The target is an SRPBCC family protein from Terrabacter.

Target sequence: MSLMARLEKRWDARRTGLEPISCEVSTTVAASRERVWTFLVHPRSAQLLDPTVVKAFRVPGTPMAGVGEQHCTVLRQGDILAAHLTELVAIDAPRSIAFRSLTVPGGFLSSYGLEEVHGGCLLTYRVEGQVAAGSGAAAERAARSNATEALTMLRAVVESGAILPPPD

Starting nanobody, numbered sequentially along the chain: EVQLVESGGGLVQAGGSLRLSCAASGSTISSNFVGWYRQAPGKQRVVVASINKKGRILYSNSVKGRFTISRDNAKNTVYLQMNSLKPEDTAVYYCWLTDNDGRDYWGQGTQVTVSS

This is the structural model for those sequences.
């Protein structure tokens, strides 16, 4: 990161009360890139990956397998249900896909990159966004831990032989 | 340094049972994603069973209903009870742990051979 970019980042945090965070984690999945891709693009895969997810689906009326497709994930948090919405903003099947959050403040963007390697598929996850100024270091540690858990679960589910139902 | 030591493998007749143990040191199994992978000759290492940090258990479809993963946090040990064994369960079984940075740790492996 250049000096100018570092200075601009600090200035923006002071002006907005927000500071940027990012992390990147990777794992190798013992499955074809195409199989990993199927799990990444299927809206119902979240129900297999996260036990707090009650329901996950493509929002009706949004594009199918293209930019602008929206996904809703309904999570149980204690006695309440929360809905998280994401929107597909970039896709290059079966190599990469990116989503932005529509419900979490901070302009959060997550992306997956897939590369064929000996022994399977290298899966790389990135997340970036903004959080309250002063909380960035703790937020990045939490984001890394959460991303690692998610990627490890996805690897385990894909390698377990799990089969997704056909897309809606 | 994280070390994982498996034990309990061996030769068994189809329909039999074995119990694998994995003693961990240098890391706490209750704080990490842990489990068992296996590698049959000429094949890739694949998951058999796992427990995540919140205690959620996952089994591969090929062993569901026959294998049971468990852990003893006081002994820092993870177990795999294998019942109704089949010849296709023949493999080297590896204890596995993934830390919060995504680093994987593997044991040396223990051979399980199921004869028909």
């Amino acid at each position: 990161m250049s000096l100018m970019a570092r200075l601009e980042k600090r200035w923006d945090a002071r002006r907005t009360g927000l500071e940027p965070i990012s992390c990147e984690v990777s794992t190798t999945v013992a499955a074809s890139r195409e199989r990993v891709w199927t799990f990444l693009v299927h809206p119902r895969s979240a129900q297999l990956l996260d036990p707090t997810v009650v329901k996950a689906f493509r929002v009706p009326g949004t594009p199918m397998a293209g930019v602008g497709e929206q996904h809703c994930t309904v999570l149980r948090q204690g006695d309440i249900l929360a809905a998280h919405l994401t929107e597909l903003v970039a896709i290059d099947a079966p190599r990469s896909i990116a989503f932005r959050s529509l419900t979490v403040p901070g302009g959060f963007l997550s992306s997956y990159g897939l590369e064929e390697v000996h022994g399977g598929c290298l899966l790389t996850y990135r997340v970036e966004g903004q959080v309250a100024a002063g909380s960035g270091a703790a937020a990045e540690r939490a984001a890394r831990s959460n991303a690692t858990e998610a990627l490890t679960m996805l690897r385990a589910v894909v390698e377990s032989g799990a089969i997704l139902p056909p897309p809606d | 340094e994280v070390q994982l030591v498996e034990s309990g493998g061996g030769l068994v007749q189809a329909g039999g049972s074995l119990r694998l143990s994995c003693a961990a040191s240098g890391s706490t199994i209750s704080s990490n994603f842990v489990g068992w992978y296996r590698q049959a000759p000429g094949k890739q290492r694949v998951v058999v069973a796992s427990i995540n940090k919140k205690g959620r258990i996952l089994y591969s479809n090929s062993v569901k209903g026959r294998f049971t993963i468990s852990r003893d946090n006081a002994k820092n040990t993870v177990y795999l009870q294998m019942n109704s064994l089949k010849p296709e369960d023949t493999a080297v079984y590896y204890c596995w742990l993934t830390d919060n940075d995504g680093r994987d740790y593997w044991g040396q492996g223990t051979q399980v051979t199921v004869s028909s």

Every structure and every effect on binding described here is a computational prediction, not a measurement.

## Step 1: N52L

The N52L variant is set against the starting design, which serves as the reference, and its predicted binding is inferior. Asn52, in the binder's CDR2, hydrogen bonds to target Glu149 and rests against both it and Met153. Leucine cannot form that bond, which may explain the loss, although the variant cannot be placed reliably on the target. Asn52 stays.

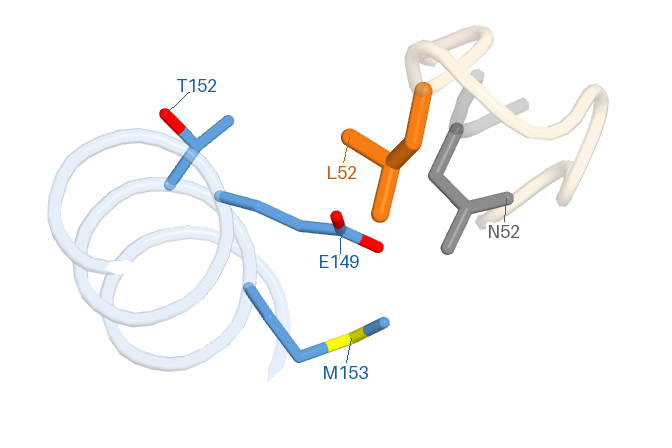
N52L beside target Glu149, Thr152 and Met153, with the old side chain in gray, the new one in orange and target residues in blue. Only one of the repeated predictions is pictured each time, with dashes for its possible hydrogen bonds; the text goes by what most predictions agree on, which may be fewer bonds.

## Step 2: F33V and Y59W

Computed against the reference, F33V with Y59W is strongly negative for binding. Phe33 in CDR1 lies against target Glu149, Thr152 and Met153, while Tyr59 in CDR2 only grazes target Ser160. The variant yields no trustworthy complex, so lost aromatic packing at one site cannot be distinguished from added bulk at the other. Both changes are discarded.

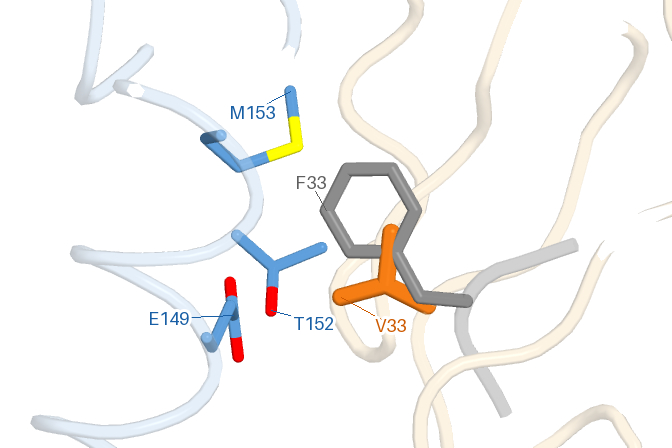
F33V with target Glu149, Thr152 and Met153.

## Step 3: D99H

The predicted effect of D99H on binding is neutral. Asp99 in CDR3 makes only marginal contact with target Thr148, and histidine does the same. A side chain so peripheral can apparently give up its negative charge with little consequence. The reference is unchanged.

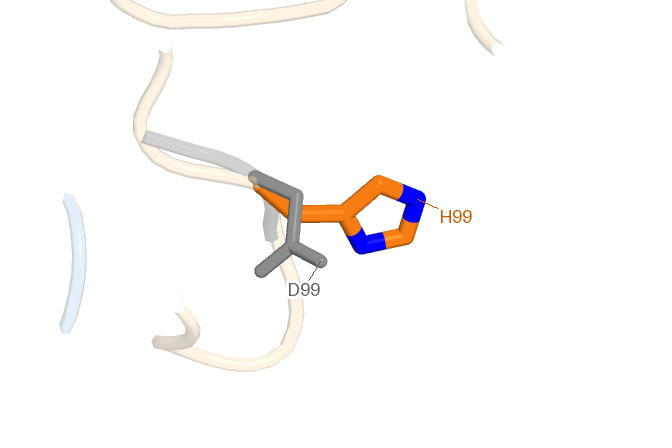
D99H, with no target residue near enough to be drawn.

## Step 4: T98E and D104P

Following T98E and D104P, modelled affinity falls sharply relative to the reference. Both CDR3 residues engage target Arg155, Asp104 through a salt bridge and Thr98 through a hydrogen bond, and Thr98 also meets target Thr152. The variant's placement is uncertain, but proline removes a charge and constrains the backbone, while glutamate may be too long and polar for its site. Either could be responsible, and neither is kept.

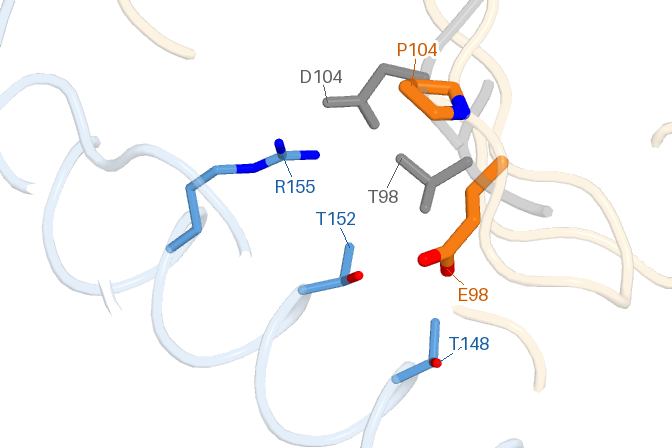
T98E and D104P laid onto the earlier design's pose, with target Thr148, Thr152 and Arg155.

## Step 5: R56Y and N100D

With R56Y and N100D, predicted binding improves. In CDR2, Tyr56 gives up the arginine's hydrogen bond to the backbone of target Leu48 but still lies against Pro51 and Met153, nonpolar partners that plausibly suit a ring. In CDR3, Asp100 preserves the hydrogen bond from its own backbone to target Thr148. No new contact explains the gain, and neither change can be credited alone. This variant becomes the reference.

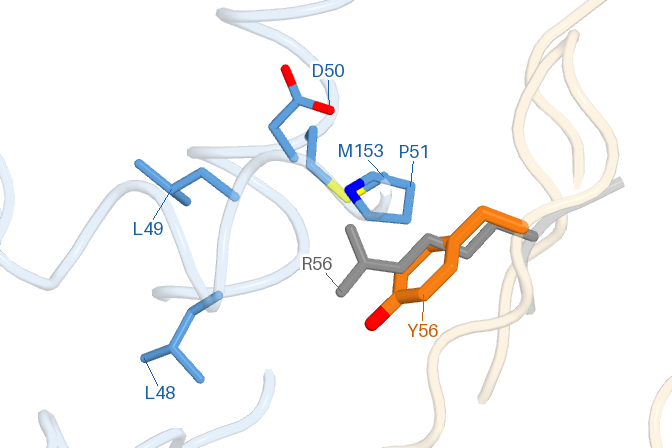
R56Y with target Leu48, Leu49, Asp50, Pro51 and Met153.

## Step 6: Y56I and D100F

The variant carrying Y56I and D100F is predicted to be a worse binder than the reference. Binder Ile56 still reaches target Pro51 but no longer Met153. Binder Phe100 keeps the backbone bond to target Thr148 and adds packing against Arg141 and Ser145, so extra contact is no guarantee of improvement. The cost may lie in losing the ring at 56 or in replacing an acid near a target arginine. Tyr56 and Asp100 remain.

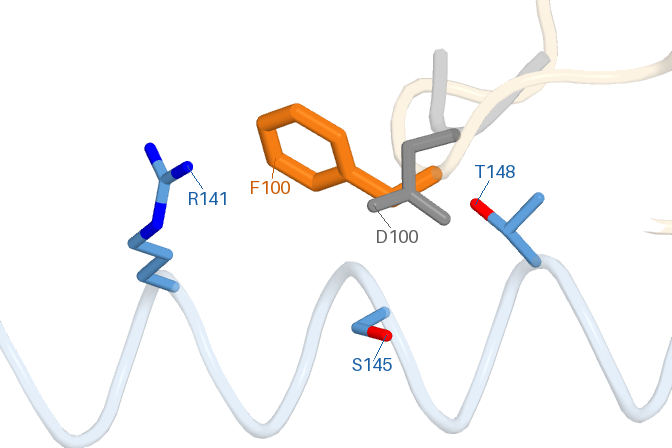
D100F with target Arg141, Ser145 and Thr148.

## Step 7: Y56F

Set against the reference, the Y56F variant is indistinguishable in computed binding. Binder Phe56 retains the contact with target Pro51 and loses that with Met153. Neither the tyrosine hydroxyl nor the methionine contact therefore seems essential, and losing the latter is unlikely to explain step 6 by itself. Tyr56 is retained.

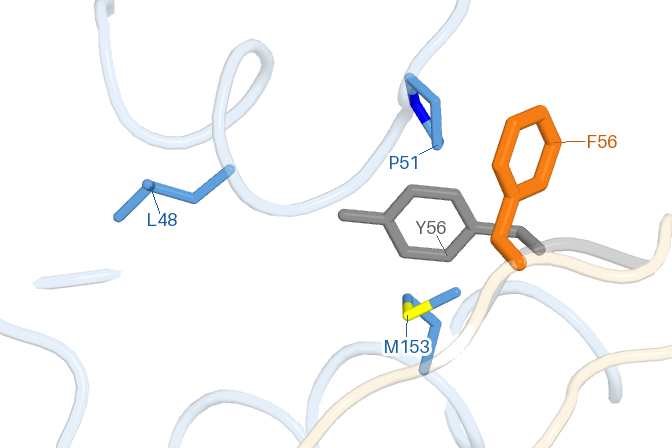
Y56F with target Leu48, Pro51 and Met153.

## Step 8: N52S and L58V

For N52S with L58V, the computed outcome is strongly positive for binding. Binder Ser52 keeps the hydrogen bond to target Glu149 with a shorter side chain. Val58, also in CDR2, stays against target Ala156 and Val157 and exchanges Ser160 for the more hydrophobic Met153. Nearby, the backbones of binder Lys53 and Lys54 gain hydrogen bonds to Glu149, and binder Asp100 comes to rest on target Ser145.

The smaller side chains may let CDR2 settle closer to the target helix, though their contributions cannot be separated. Both are carried into the new reference.

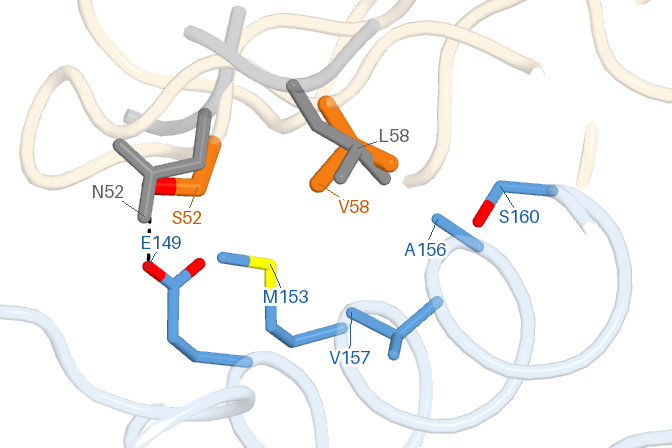
L58V and N52S with target Glu149, Met153, Ala156, Val157 and Ser160.

## Step 9: Y59R and D104E

The modelled effect of Y59R and D104E on binding is detrimental. Binder Arg59, like the tyrosine, only brushes target Ser160, and Glu104 preserves the binder's salt bridge with target Arg155. The losses appear elsewhere in the binder: the Lys53 backbone no longer bonds to target Glu149, nor Thr98 to Arg155. One or both changes may disturb neighbouring residues, and the pair is dropped.

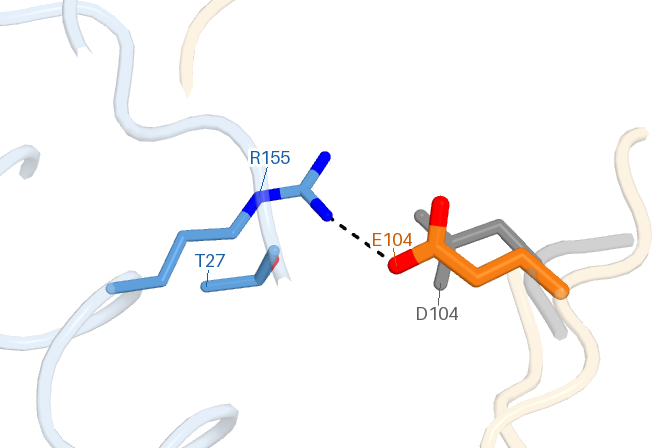
D104E with target Thr27 and Arg155.

## Step 10: T98V

Following T98V, predicted affinity increases over the reference. Valine has nearly the shape of threonine, with a methyl in place of the hydroxyl. Binder residue 98 thereby trades its hydrogen bond to target Arg155 for packing against Thr152, and framework Tyr37 gains close contact with target Glu159. A nonpolar fit seems to be worth more here than the bond, perhaps because Arg155 already has binder Asp104 as a partner. Val98 joins the reference.

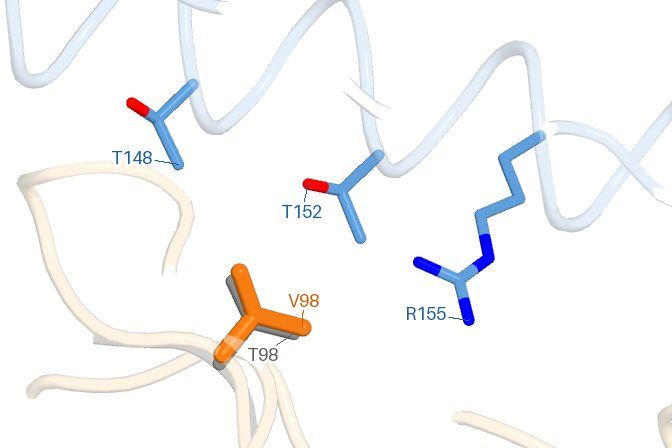
T98V with target Thr148, Thr152 and Arg155.

## Step 11: F33A and D104E

With F33A and D104E, computed binding holds steady. Binder Ala33 keeps contact with target Thr152 but cannot reach Met153 and Ala156 as the ring does. Binder Glu104 retains the Arg155 salt bridge and adds a hydrogen bond to target Thr27.

Framework contacts also shift: Tyr37 leaves target Glu159 and leans on Arg155, Gln44 meets target Ala30, and the Val47 backbone bonds to Glu159. Binder Lys53 loses its bond to the target Ser145 backbone. Gains may offset losses, so the ring appears dispensable at least in this pairing. The reference keeps Phe33 and Asp104.

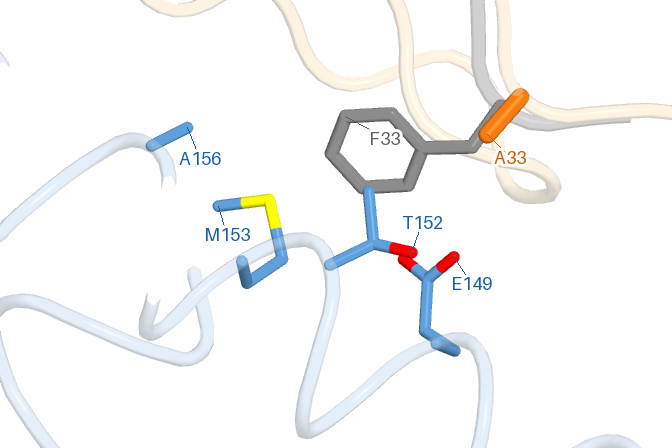
F33A with target Glu149, Thr152, Met153 and Ala156.

## Step 12: S52N and V98A

The variant with S52N and V98A is expected to be a far worse binder than the reference. Binder Asn52 still bonds to target Glu149 and also touches Met153, whereas Ala98 only skims target Thr152 and Arg155. Binder Lys53 loses its backbone bond to Glu149 and its bond to the target Ser145 backbone, and Tyr37 its packing against target Glu159. A bulkier residue at 52 and an underfilled site at 98 are both plausible causes. Neither change is adopted.

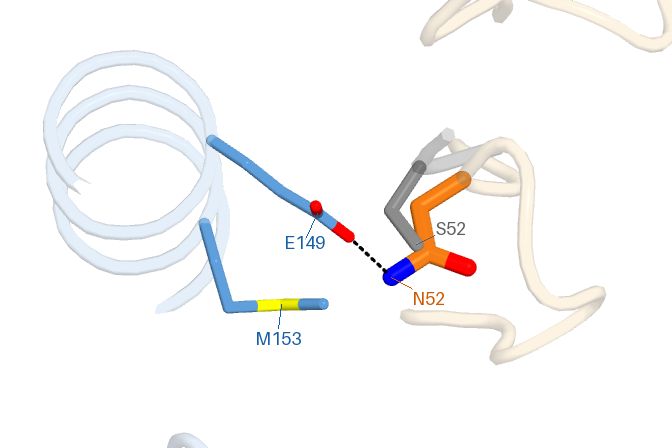
S52N with target Glu149 and Met153.

## Step 13: S50I and K53Y

When the variant with S50I and K53Y is set against the reference, its predicted binding is markedly inferior. Binder Ser50 scarcely reaches target Ala156, but Lys53 ties CDR2 to target Ser145 and Glu149 through hydrogen bonds and packing. Tyrosine may be unable to replace a flexible, positively charged side chain there, or isoleucine may crowd the interface. Without a dependable model of the complex, both explanations remain conjecture. The reference stands.

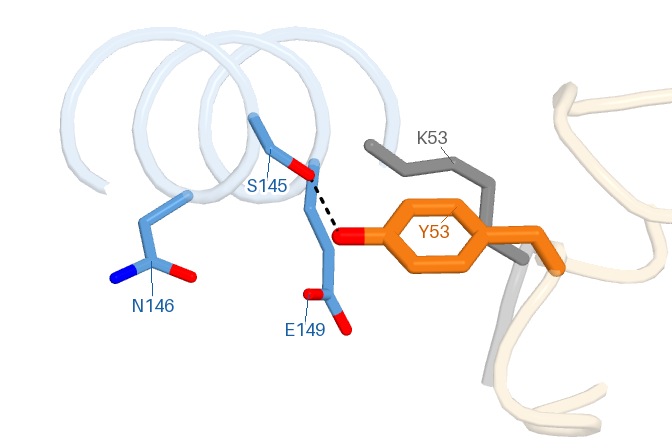
K53Y with target Ser145, Asn146 and Glu149.

## Step 14: S52T and D100Q

Computed against the reference, S52T with D100Q is strongly negative for binding. Binder Thr52 loses the hydrogen bond to target Glu149 despite keeping a hydroxyl, perhaps because its extra methyl prevents the right approach. Binder Gln100 keeps the backbone bond to target Thr148 but leaves Ser145. The binder's Lys53 and Tyr37 lose the same contacts as in step 12. This suggests a tight steric limit at 52, though D100Q may share responsibility. Both changes are discarded.

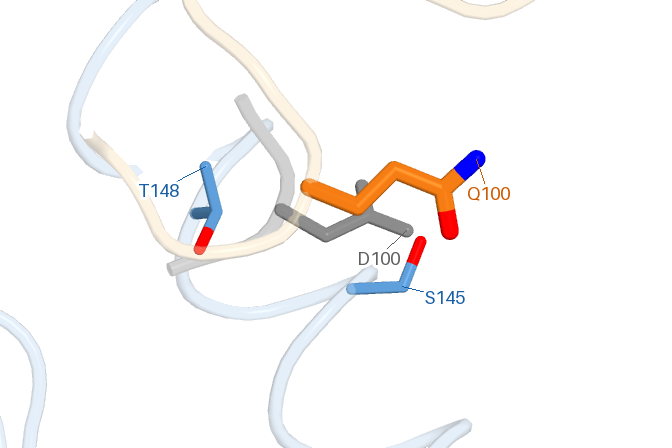
D100Q with target Ser145 and Thr148.

## Step 15: W96L

The predicted effect of W96L on binding is neutral. Trp96 in CDR3 lies against target Thr152 and Arg155, whereas leucine only just reaches Arg155. Binder Ser52 picks up target Met153 as Phe33 releases it, and binder Lys53 gains packing against target Ser145 and Thr148 while losing its bond to the Ser145 backbone. Framework Tyr37 also loses its packing against target Glu159. The added CDR2 contacts may compensate for the missing indole. Trp96 stays.

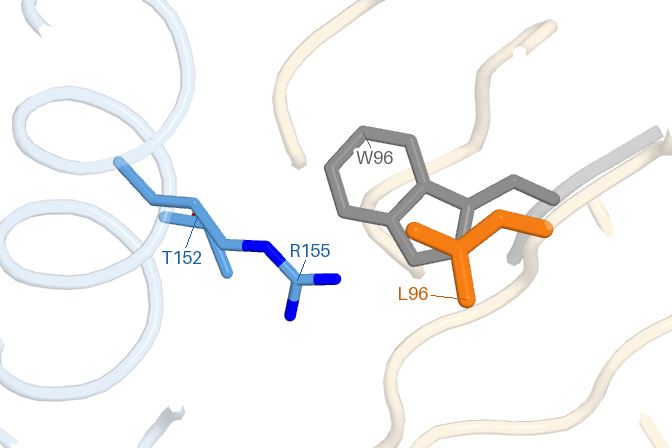
W96L with target Thr152 and Arg155.

## Step 16: D104W

Following D104W, modelled affinity decreases greatly. Binder Trp104 rests against target Thr152 and Arg155 but cannot form the aspartate's salt bridge. Framework Gln44 and Val47 gain contacts, while binder Lys53 and Lys54 lose hydrogen bonds and Tyr37 loses packing. Because this change is made alone, it gives the clearest indication that Arg155 favors an acidic partner over a bulky aromatic one. Asp104 is retained.

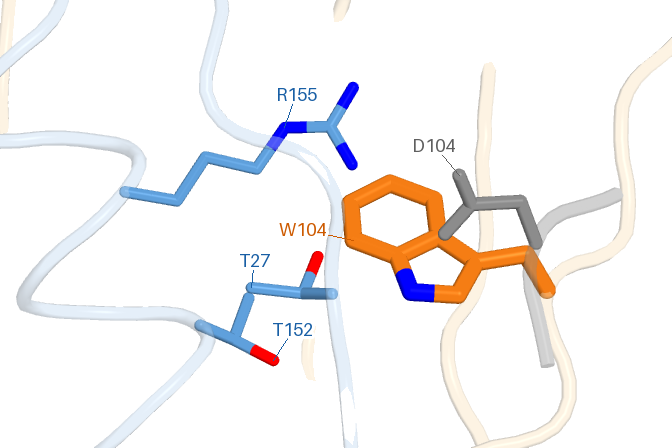
D104W with target Thr27, Thr152 and Arg155.

## Step 17: V58I and D100S

With V58I and D100S, predicted binding weakens. Binder Ile58 meets target Met153, Ala156 and Val157 just as valine does, while binder Ser100 keeps the backbone bond to target Thr148 but loses Ser145. The binder also loses Tyr37 packing against target Glu159 and the Lys53 bond to the Ser145 backbone, but the neutral steps 11 and 15 share these losses, so they explain little. Extra bulk at 58 or removal of the acid at 100 may matter more. Neither change is kept.

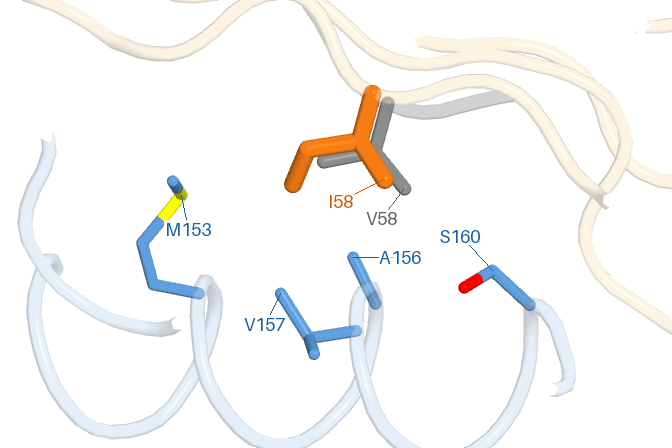
V58I with target Met153, Ala156, Val157 and Ser160.

## The final design and the target's preferences

The best design is the reference established in step 10, carrying N52S, R56Y, L58V, T98V and N100D. It is predicted to bind far better than the starting nanobody, and its interface is modelled with confidence.

Final sequence: EVQLVESGGGLVQAGGSLRLSCAASGSTISSNFVGWYRQAPGKQRVVVASISKKGYIVYSNSVKGRFTISRDNAKNTVYLQMNSLKPEDTAVYYCWLVDDDGRDYWGQGTQVTVSS

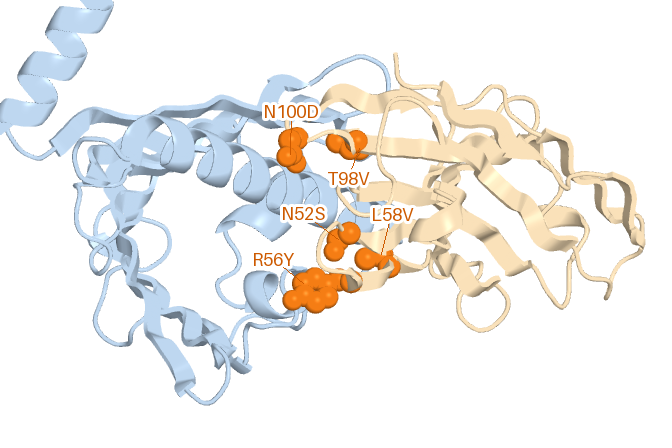
The final complex, with the target in pale blue, the binder in pale orange and side chains that differ from the start as orange spheres.

The predictions favor a binder that follows the target helix from Ser145 to Ser160, with polar partners for Glu149 and Arg155 and compact nonpolar groups along the surface beside them. Glu149 is held by binder Ser52 and the backbones of Lys53 and Lys54, with Lys53 also bonding to Ser145. Arg155 pairs with an acid at binder position 104, where aspartate is better supported than glutamate. Valine suits position 98, against target Thr152, and, in combination with Ser52, position 58, against target Met153, Ala156 and Val157. The favored binder also has an aromatic ring at 56, against target Pro51, and aspartate at 100, although the latter is only ever varied alongside another change. Framework Tyr37, Gln44, Val47 and Asn61 extend the interface but are untested.

The predictions tolerate histidine at binder position 99, leucine at 96 and, alongside Glu104, alanine at 33. They argue against removing the acid at 104 or placing anything larger than serine at 52. On the weaker evidence of paired changes, they also disfavor alanine or glutamate at 98, tryptophan or arginine at 59, and bulky replacements at 50 and 53. Overall, they favor a close fit that preserves the bonds to target Glu149 and the salt bridge to Arg155 over added hydrophobic bulk.